A binder at this site on adenosylmethionine decarboxylase from a Nitrososphaeria archaeon faced two kinds of chemistry side by side: helices bearing aromatic and aliphatic side chains, and a rim of loops and strand offering charges and backbone polar groups. Plausible as they may be, all the structures and binding effects described here are predictions, not measurements.

The target sequence was: MDRWKIYLVMRPTSNRIDAGMRGLHLIVDMYGCGEDVLRDKNYIYNVLLELPDYLKLTRLSEPFVEEYDNPSPGVSGFVIIGESHISIHTFVEDGLATVDVYACKEFNVEDAILYLTMKFSPERFQKHILKRGD

The starting design, a helical minibinder of 92 residues, was: MAGMSRSARRRVRKYAENIMKHGLPERSIYYYSFRAYLERADLGDFTREMKERVLSLAEELGRYVESSAEEAARVARKLIALVEEAERRERR

A model of the two together, with the target as the first chain:
């Protein structure tokens, strides 16, 4: 097992944010990501497959992922979870990945951000956390 | 190769800068993301000698990243010094 994956497993799970009445919405924008992962449809598919399980959220569908090249190359995908979704859009020439994690129950926001930053290796990221239906 | 590729120099510098610039929890997140980057980086990004030096500093950095912003910054500056050394090797 890679040592960085050990770090993911060993982190405390105590950093939670209270959900609103209809859930918690995490928005993460990651800049300066590696182009190889941003253009890789299968990589994005596997992230969408793995992230719900990592956050203890129920995945209801297979991920749906599409490549595009107009106006510029990227990958878009989403997966349905419980009563919500996770989506990823990449913009290869910008080195950018944008991610939505919306779940109708609590999940560990810091775990999600750590997972995403480890998978995409951004030079920097921004986050926004919204309580939904509150 | 001058010890680090141009891409590796940019990335190591950026991780070090983010670790110096942010408090917790962001500093810790950037540190673990840096470790993940290093695990995936290959021979196209680092000579064996340089990767060992970067990993040694990453280990030292890990001792402080959650406990002391001042000490974490001190070690992060050593990482920047390695990047600068690699830049000097390329200009020769």
């Amino acid at each position: 097992m890679d040592r960085w994956k050990i770090y993911l497993v060993m982190r405390p799970t105590s950093n939670r944010i209270d959900a609103g009445m209809r859930g918690l919405h995490l928005i993460v924008d990651m800049y300066g990501c590696g182009e190889d992962v941003l253009r890789d449809k299968n990589y994005i598919y596997n992230v969408l497959l793995e992230l719900p399980d990592y956050l203890k959220l129920t995945r209801l569908s297979e991920p749906f992922v599409e490549e595009y090249d107009n106006p510029s190359p990227g990958v878009s995908g989403f997966v349905i979870i419980g009563e919500s979704h996770i989506s990823i859009h990449t913009f290869v020439e910008d080195g950018l990945a944008t991610v939505d994690v919306y779940a109708c129950k609590e999940f560990n926001v810091e775990d999600a951000i750590l997972y995403l930053t480890m998978k995409f290796s951004p030079e920097r990221f921004q986050k926004h956390i919204l309580k939904r239906g509150d | 190769m001058a010890g680090m590729s141009r891409s590796a120099r940019r990335r190591v510098r950026k991780y070090a800068e983010n670790i110096m610039k942010h408090g917790l929890p962001e500093r810790s997140i950037y540190y673990y993301s840096f470790r993940a980057y290093l695990e995936r980086a290959d021979l196209g990004d680092f000579t064996r000698e340089m990767k060992e030096r970067v990993l040694s500093l990453a280990e030292e950095l890990g001792r402080y990243v959650e406990s002391s912003a001042e000490e974490a910054a001190r070690v992060a500056r050593k990482l920047i010094a390695l990047v600068e050394e690699a830049e000097r090797r390329e200009r020769r």

Its first helix met the target loop around Ser121, while its second lay against target Leu114, Thr117 and Met118. Each mutant was made from the best design so far. Changed residues always belong to the binder, and their contact partners to the target.

The first mutant combined Lys14Glu, Asn18Tyr and Tyr32Asn. Lys14 had rested against Glu123, Asn18 had hydrogen-bonded to that residue's backbone, and Tyr32 had covered Tyr7 and Leu114. The variant lost predicted affinity. It could not be placed reliably on the target. An acid beside Glu123 and a small polar group on a hydrophobic surface were both possible causes.

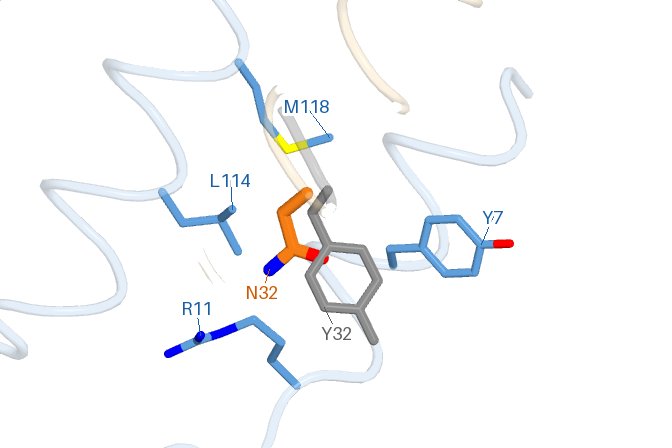
Tyr32Asn is overlaid on the earlier pose, with the old side chain gray, the new one orange, and target Tyr7, Arg11, Leu114 and Met118 blue. Here and below, any dashes link polar atoms that lie close in one sampled model; a bond that most other predictions lack is treated as absent in the text.

The next mutant carried Lys14Ala, Tyr15Met and Arg40Leu. Lys14 had touched Glu123, Tyr15 had grazed Ser121 and Pro122, and Arg40 had hydrogen-bonded to Ser121 and the Met118 backbone. With these changes, the modelled complex weakened. No dependable pose emerged. Leucine cannot make arginine's side-chain hydrogen bonds, which may have contributed.

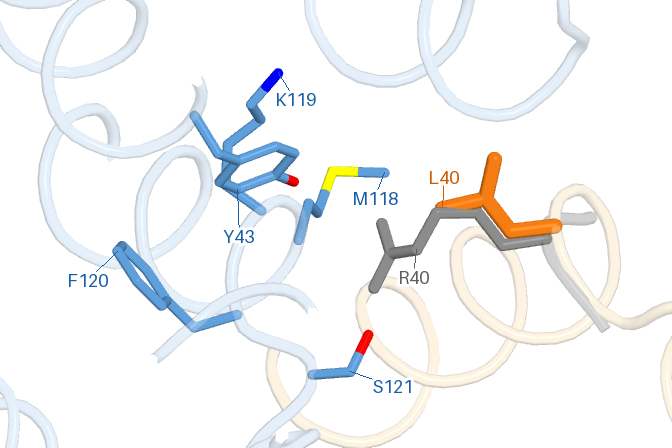
Arg40Leu is overlaid on the earlier pose near target Tyr43, Met118 and Ser121.

Lys14Arg, His22Tyr and Arg40Lys came together. Lys14 had lain against Glu123, His22 in the binder's loop had lacked a steady partner, and Arg40 had bonded to Met118 and Ser121. The predicted outcome was a gain of affinity, and all three were kept. In a shifted pose, Arg14 lay along Ser121, Pro122 and Glu123 and bonded to the Gly32 backbone, while Tyr22 bonded to the Glu123 backbone. Lys40 met Trp4 and Met118 and formed a salt bridge with Glu50, despite the positive Lys119 nearby. Binder Arg10 also switched its salt bridge from Glu123 to Asp36, and binder Arg11 gained a hydrogen bond to Tyr43. This wider polar network probably helped, though no single change could be credited.

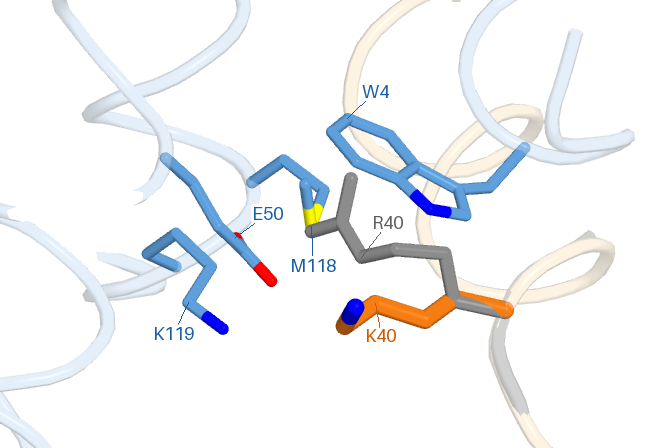
Arg40Lys is shown near target Trp4, Glu50, Met118 and Lys119, with the old binder overlaid on the new pose.

Ala36Met altered a second-helix residue that had touched only Leu8. The mutant gained predicted affinity and became the best design so far. Methionine reached Leu8, Tyr54, Leu114 and Met118. Its long, flexible side chain apparently filled a hydrophobic hollow, outweighing the loss of binder Arg35's contacts with Tyr7 and binder Glu39's salt bridge to Arg3.

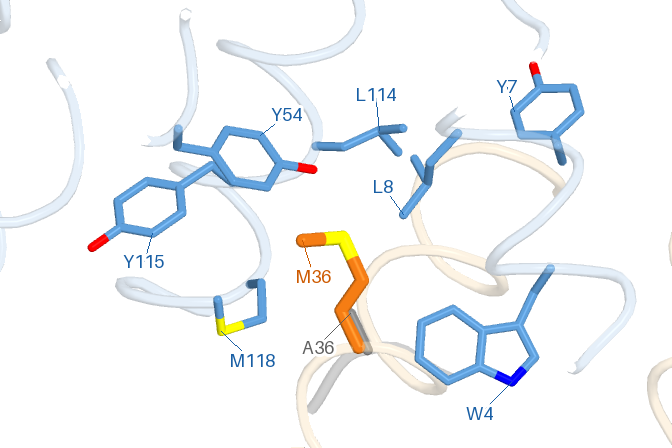
Ala36Met is shown among target Leu8, Tyr54, Leu114 and Met118.

Tyr22Phe changed the loop residue that had hydrogen-bonded to the Glu123 backbone. Owing to this change, the predicted complex weakened greatly. The binder no longer had a reliable placement. Since phenylalanine keeps the ring and lacks only the hydroxyl, that hydrogen bond was probably an important anchor.

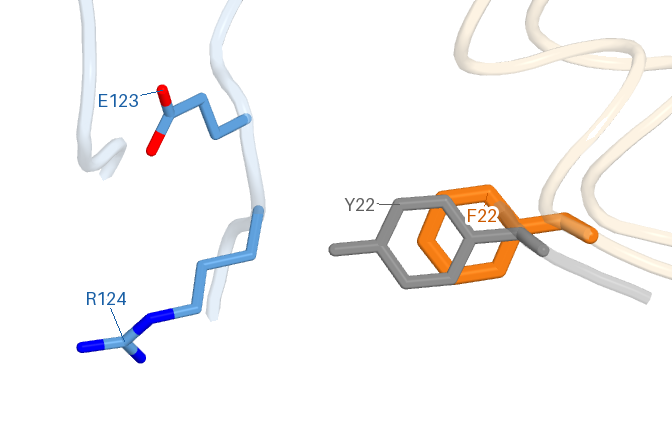
Tyr22Phe is shown beside target Glu123 and Arg124.

Another mutant joined Ser7Arg, Tyr32Val and Glu66Asp. Ser7 had hydrogen-bonded to Asp36, Tyr32 had leaned on Trp4 and Tyr7, and Glu66 in the third helix had made no lasting contact. The prediction was a loss of affinity. The binder moved, with Val32 meeting Tyr7, Leu8, Leu114 and Thr117, and Asp66 bonding to Tyr7. Arg7 found no steady partner, and binder Arg10 and Arg11 lost their links to Asp36 and Tyr43. Those first-helix losses may have outweighed the new packing.

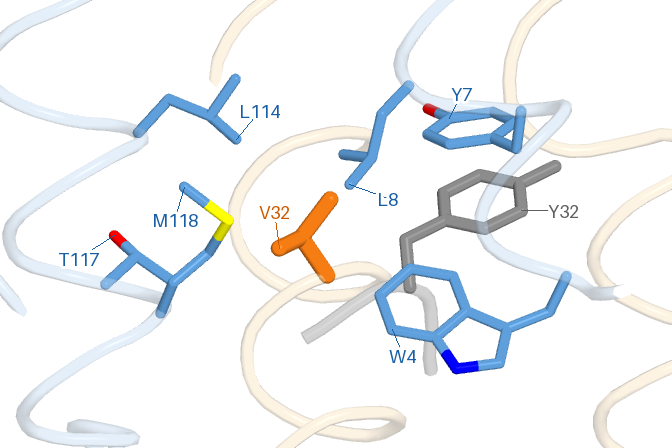
Tyr32Val is shown among target Trp4, Tyr7, Leu8, Leu114 and Thr117.

Ser7Arg was then made alone, replacing the serine that had bonded to Asp36. This mutant fell in predicted affinity. Arg7 again settled on nothing, the pose moved, and binder Arg11 let go of Tyr43 and the Lys119 backbone. A nearby acid did not guarantee a salt bridge, perhaps because the spacing suited only a short hydrogen-bond donor.

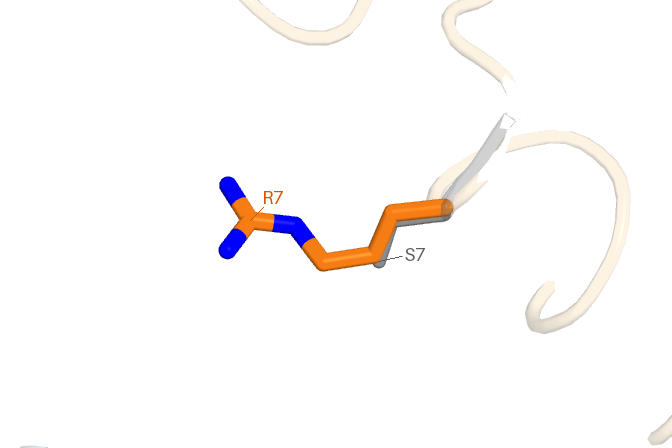
Ser7Arg is shown with the old binder overlaid on the new pose and no target residue close enough to draw.

Asn18Tyr, Tyr22Ser and Ser33Met followed. Asn18 and Tyr22 had bonded to the backbones of Pro122 and Glu123, respectively, while Ser33 had bonded to Thr117 and the Leu114 backbone and touched Met118. Together, the changes weakened the modelled complex severely. In a displaced pose, Tyr18 lay on Arg124, Ser22 had no stable contact, and Met33 met Thr117, Pro122 and Phe125. All three positions had lost their hydrogen bonds, and the added packing apparently could not compensate.

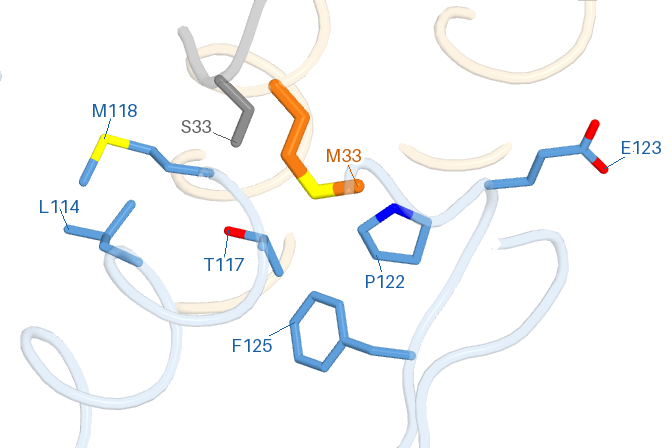
Ser33Met is shown near target Leu114, Thr117, Pro122 and Phe125.

Arg14Lys exchanged one positive side chain for another where arginine had lain across Pro122 and Glu123. The computed outcome was a large loss of affinity. Lysine touched only Glu123, the pose shifted, and binder Arg10 returned from Asp36 to Glu123. Charge alone was therefore insufficient, and arginine's longer reach and flat guanidinium group probably helped seat the first helix on the target loop.

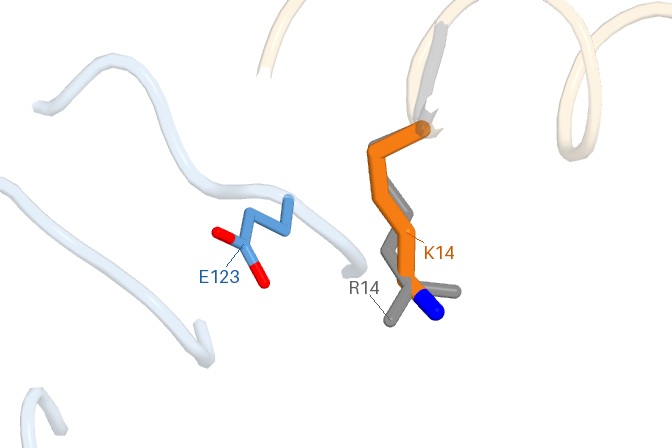
Arg14Lys is shown beside target Glu123, with the old binder overlaid on the new pose.

The next mutant held Tyr22His, Met36Ala and Lys78Arg. Tyr22 had bonded to the Glu123 backbone, Met36 had occupied the hydrophobic hollow, and Lys78 in the fourth helix had lacked a regular partner. Predicted affinity dropped sharply. No trustworthy pose was found, most likely because a polar anchor and a hydrophobic one were removed at once.

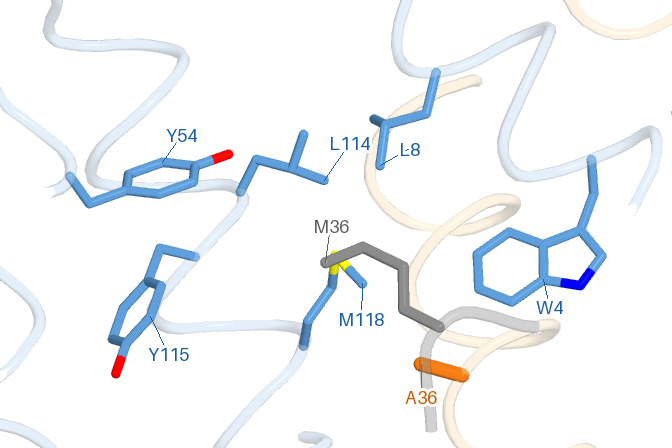
Met36Ala is shown among target Leu8, Tyr54, Leu114 and Met118.

Arg10His, Arg14Glu and Glu39His altered three charged residues. Arg10 had paired with Asp36 and touched Gly34, Arg14 had covered Pro122 and Glu123, and Glu39 had paired with Lys5 and touched Trp4. Owing to these changes, the predicted complex became far weaker. Its arrangement was uncertain, but removing two salt-bridge partners and setting an acid beside Glu123 plausibly spoiled the charge match.

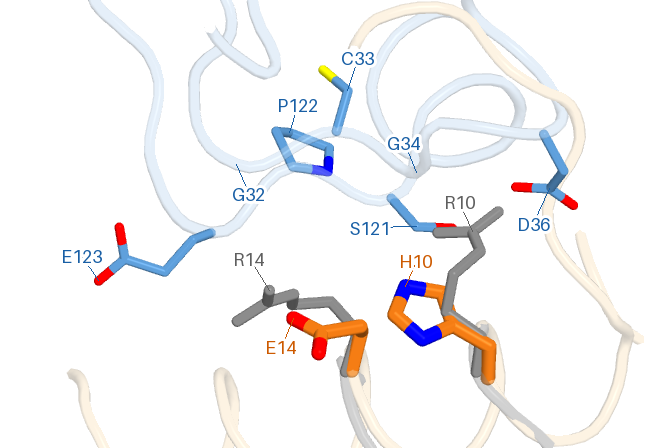
Arg14Glu and Arg10His are overlaid on the earlier pose near target Gly34, Asp36, Pro122 and Glu123.

Tyr15His, Glu26Asp and Tyr32Val made up another mutant. Tyr15 had bonded to the backbones of Thr117 and Met118, Glu26 had held no steady contact, and Tyr32 had rested on Trp4 and Tyr7. The predicted outcome was a large gain of affinity, and all three were carried forward. His15 hydrogen-bonded to Ser121, Asp26 just brushed Phe125, and Val32 reached Leu8 and Leu114 as well as Trp4 and Tyr7. Binder Tyr31 also settled against Trp4. The compact valine may have fitted this hydrophobic patch better, but it had also appeared in a losing mutant and was never tested alone.

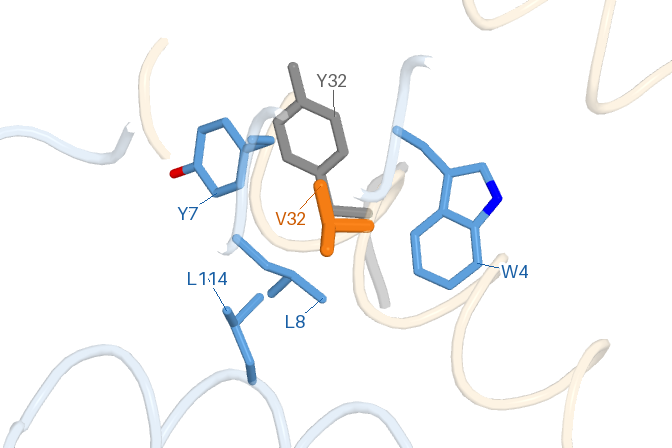
Tyr32Val is shown among target Trp4, Tyr7, Leu8 and Leu114.

Met36Ala was next made by itself, where methionine had contacted Trp4, Tyr54, Leu114 and Met118. The mutant had far lower predicted affinity. Alanine retained only Met118, and the binder shifted, breaking the bonds from its Ser7 to Asp36 and its Arg11 to Tyr43. Filling the hollow thus seemed to hold the neighbouring helix in position too.

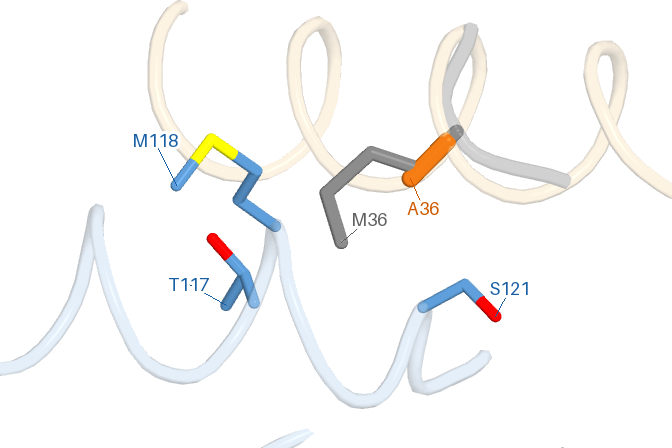
Met36Ala is shown near target Thr117, Met118 and Ser121, with the old binder overlaid on the new pose.

Ser33Asp replaced a serine that had nestled against Leu114, Thr117 and Met118 and hydrogen-bonded to Thr117. With this change, the modelled complex weakened greatly. Aspartate kept a bond to Thr117 but lost the packing as the pose moved. A carboxylate is costly to strip of water, and this close, largely nonpolar spot probably could not accommodate it.

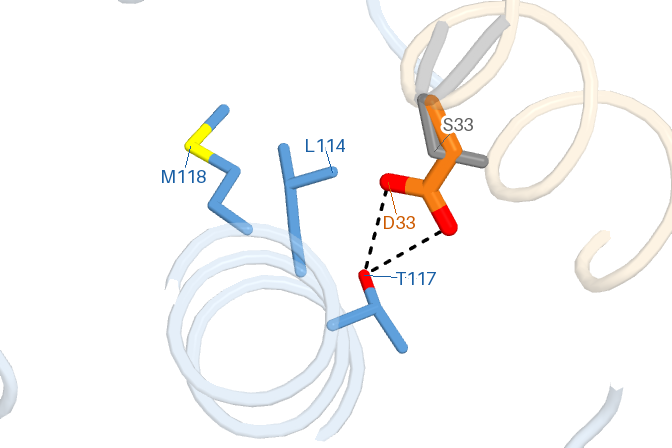
Ser33Asp is shown near target Leu114, Thr117 and Met118, with the old binder overlaid on the new pose.

Tyr30Arg changed a second-helix residue that had lain against Phe125. The prediction was a steep loss of affinity. Yet Arg30 still touched Phe125 and added hydrogen bonds to the Pro122 and Glu123 backbones, while binder Lys21 gained a salt bridge with Glu123. The contacts did not explain the result, although partly burying a charge in place of an aromatic ring may have been costly.

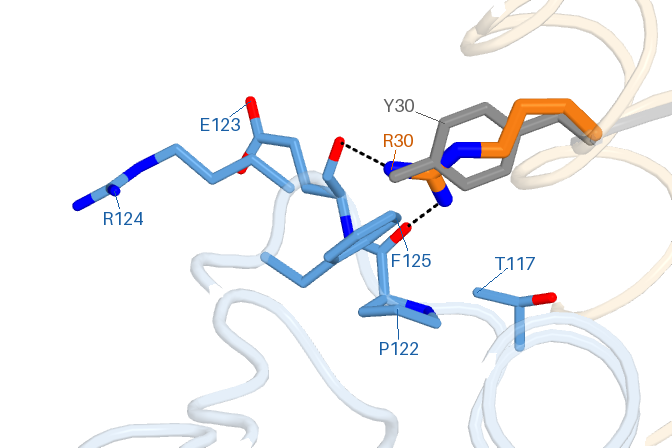
Tyr30Arg is shown near target Pro122, Glu123, Arg124 and Phe125.

Asn18Arg, Arg35Met and Tyr37Met were made together. Asn18 had bonded to the Pro122 backbone and touched Glu123, Arg35 had leaned on Trp4, and Tyr37 had skimmed Met118. The variant lost a great deal of predicted affinity. It had no convincing placement. Loss of asparagine's short-range backbone bond was one possible cause, inseparable from the other two changes.

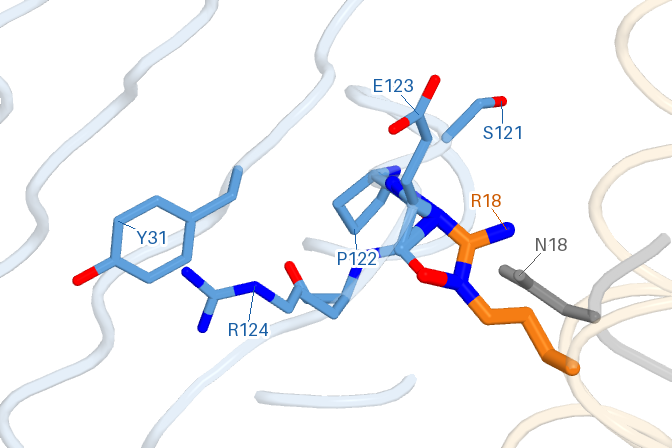
Asn18Arg is shown near target Ser121, Pro122, Glu123 and Arg124.

A further mutant combined Arg14Lys, Asp26His and Ile29Val. Arg14 had spanned Ser121 to Glu123, Asp26 had lightly touched Phe125, and Ile29 had sat against Leu114. Owing to these changes, the computed complex was much weaker. Its pose could not be assigned with confidence. Arg14Lys had already been damaging alone and may have sufficed here, leaving the effects of the other two unknown.

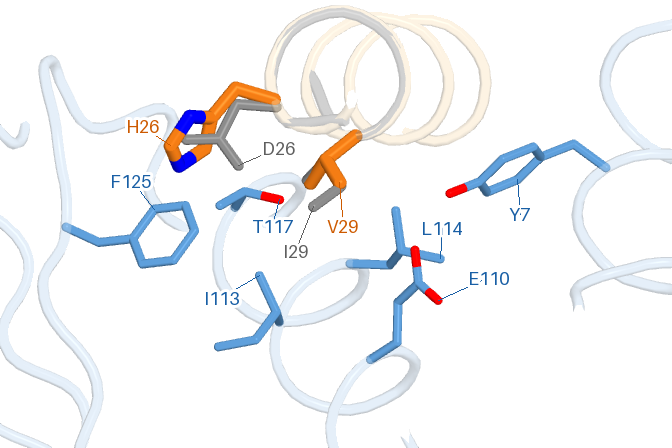
Ile29Val and Asp26His are overlaid on the earlier pose near target Ile113, Leu114, Thr117 and Phe125.

The best design overall carried Lys14Arg, Tyr15His, His22Tyr, Glu26Asp, Tyr32Val, Ala36Met and Arg40Lys. It was predicted to bind far better than the starting design, with a confidently modelled interface.

Its sequence was: MAGMSRSARRRVRRHAENIMKYGLPDRSIYYVSFRMYLEKADLGDFTREMKERVLSLAEELGRYVESSAEEAARVARKLIALVEEAERRERR

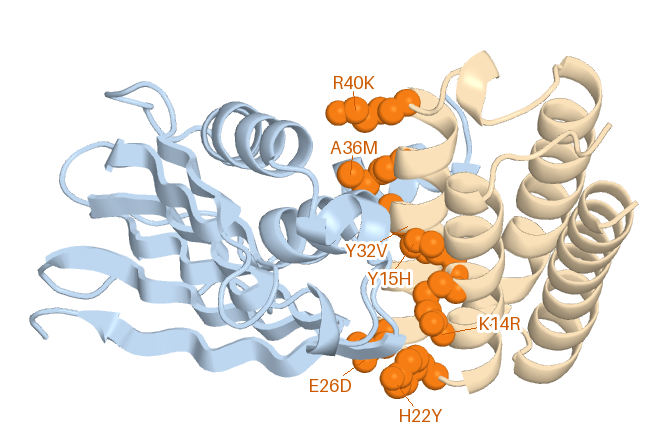
The whole final complex is shown with the target pale blue, the binder pale orange, and side chains that differ from the start as orange spheres.

On the hydrophobic face formed by target Trp4, Tyr54, Leu114 and Met118, the predictions favored a long nonpolar side chain, methionine, at binder position 36. Nearby they favored a small, neutral serine at 33 against Thr117 and an aromatic tyrosine at 30 against Phe125. Along the polar rim they preferred arginine at 14 over Ser121 to Glu123, a tyrosine hydroxyl at 22 for the Glu123 backbone, and a short serine at 7 for Asp36. Single changes supported each of these, whereas the evidence for binder His15, Asn18, Val32 and Lys40 came only from combined changes.

The favored pose also joined binder Arg10 to Asp36 and binder Arg11 to Tyr43, and every mutant that shifted away from that Tyr43 bond was predicted to bind less well. The changes to avoid, by these predictions, were shrinking position 36 to alanine, putting an acid at 33 or arginine at 7 or 30, and treating lysine at 14 or phenylalanine at 22 as harmless substitutes.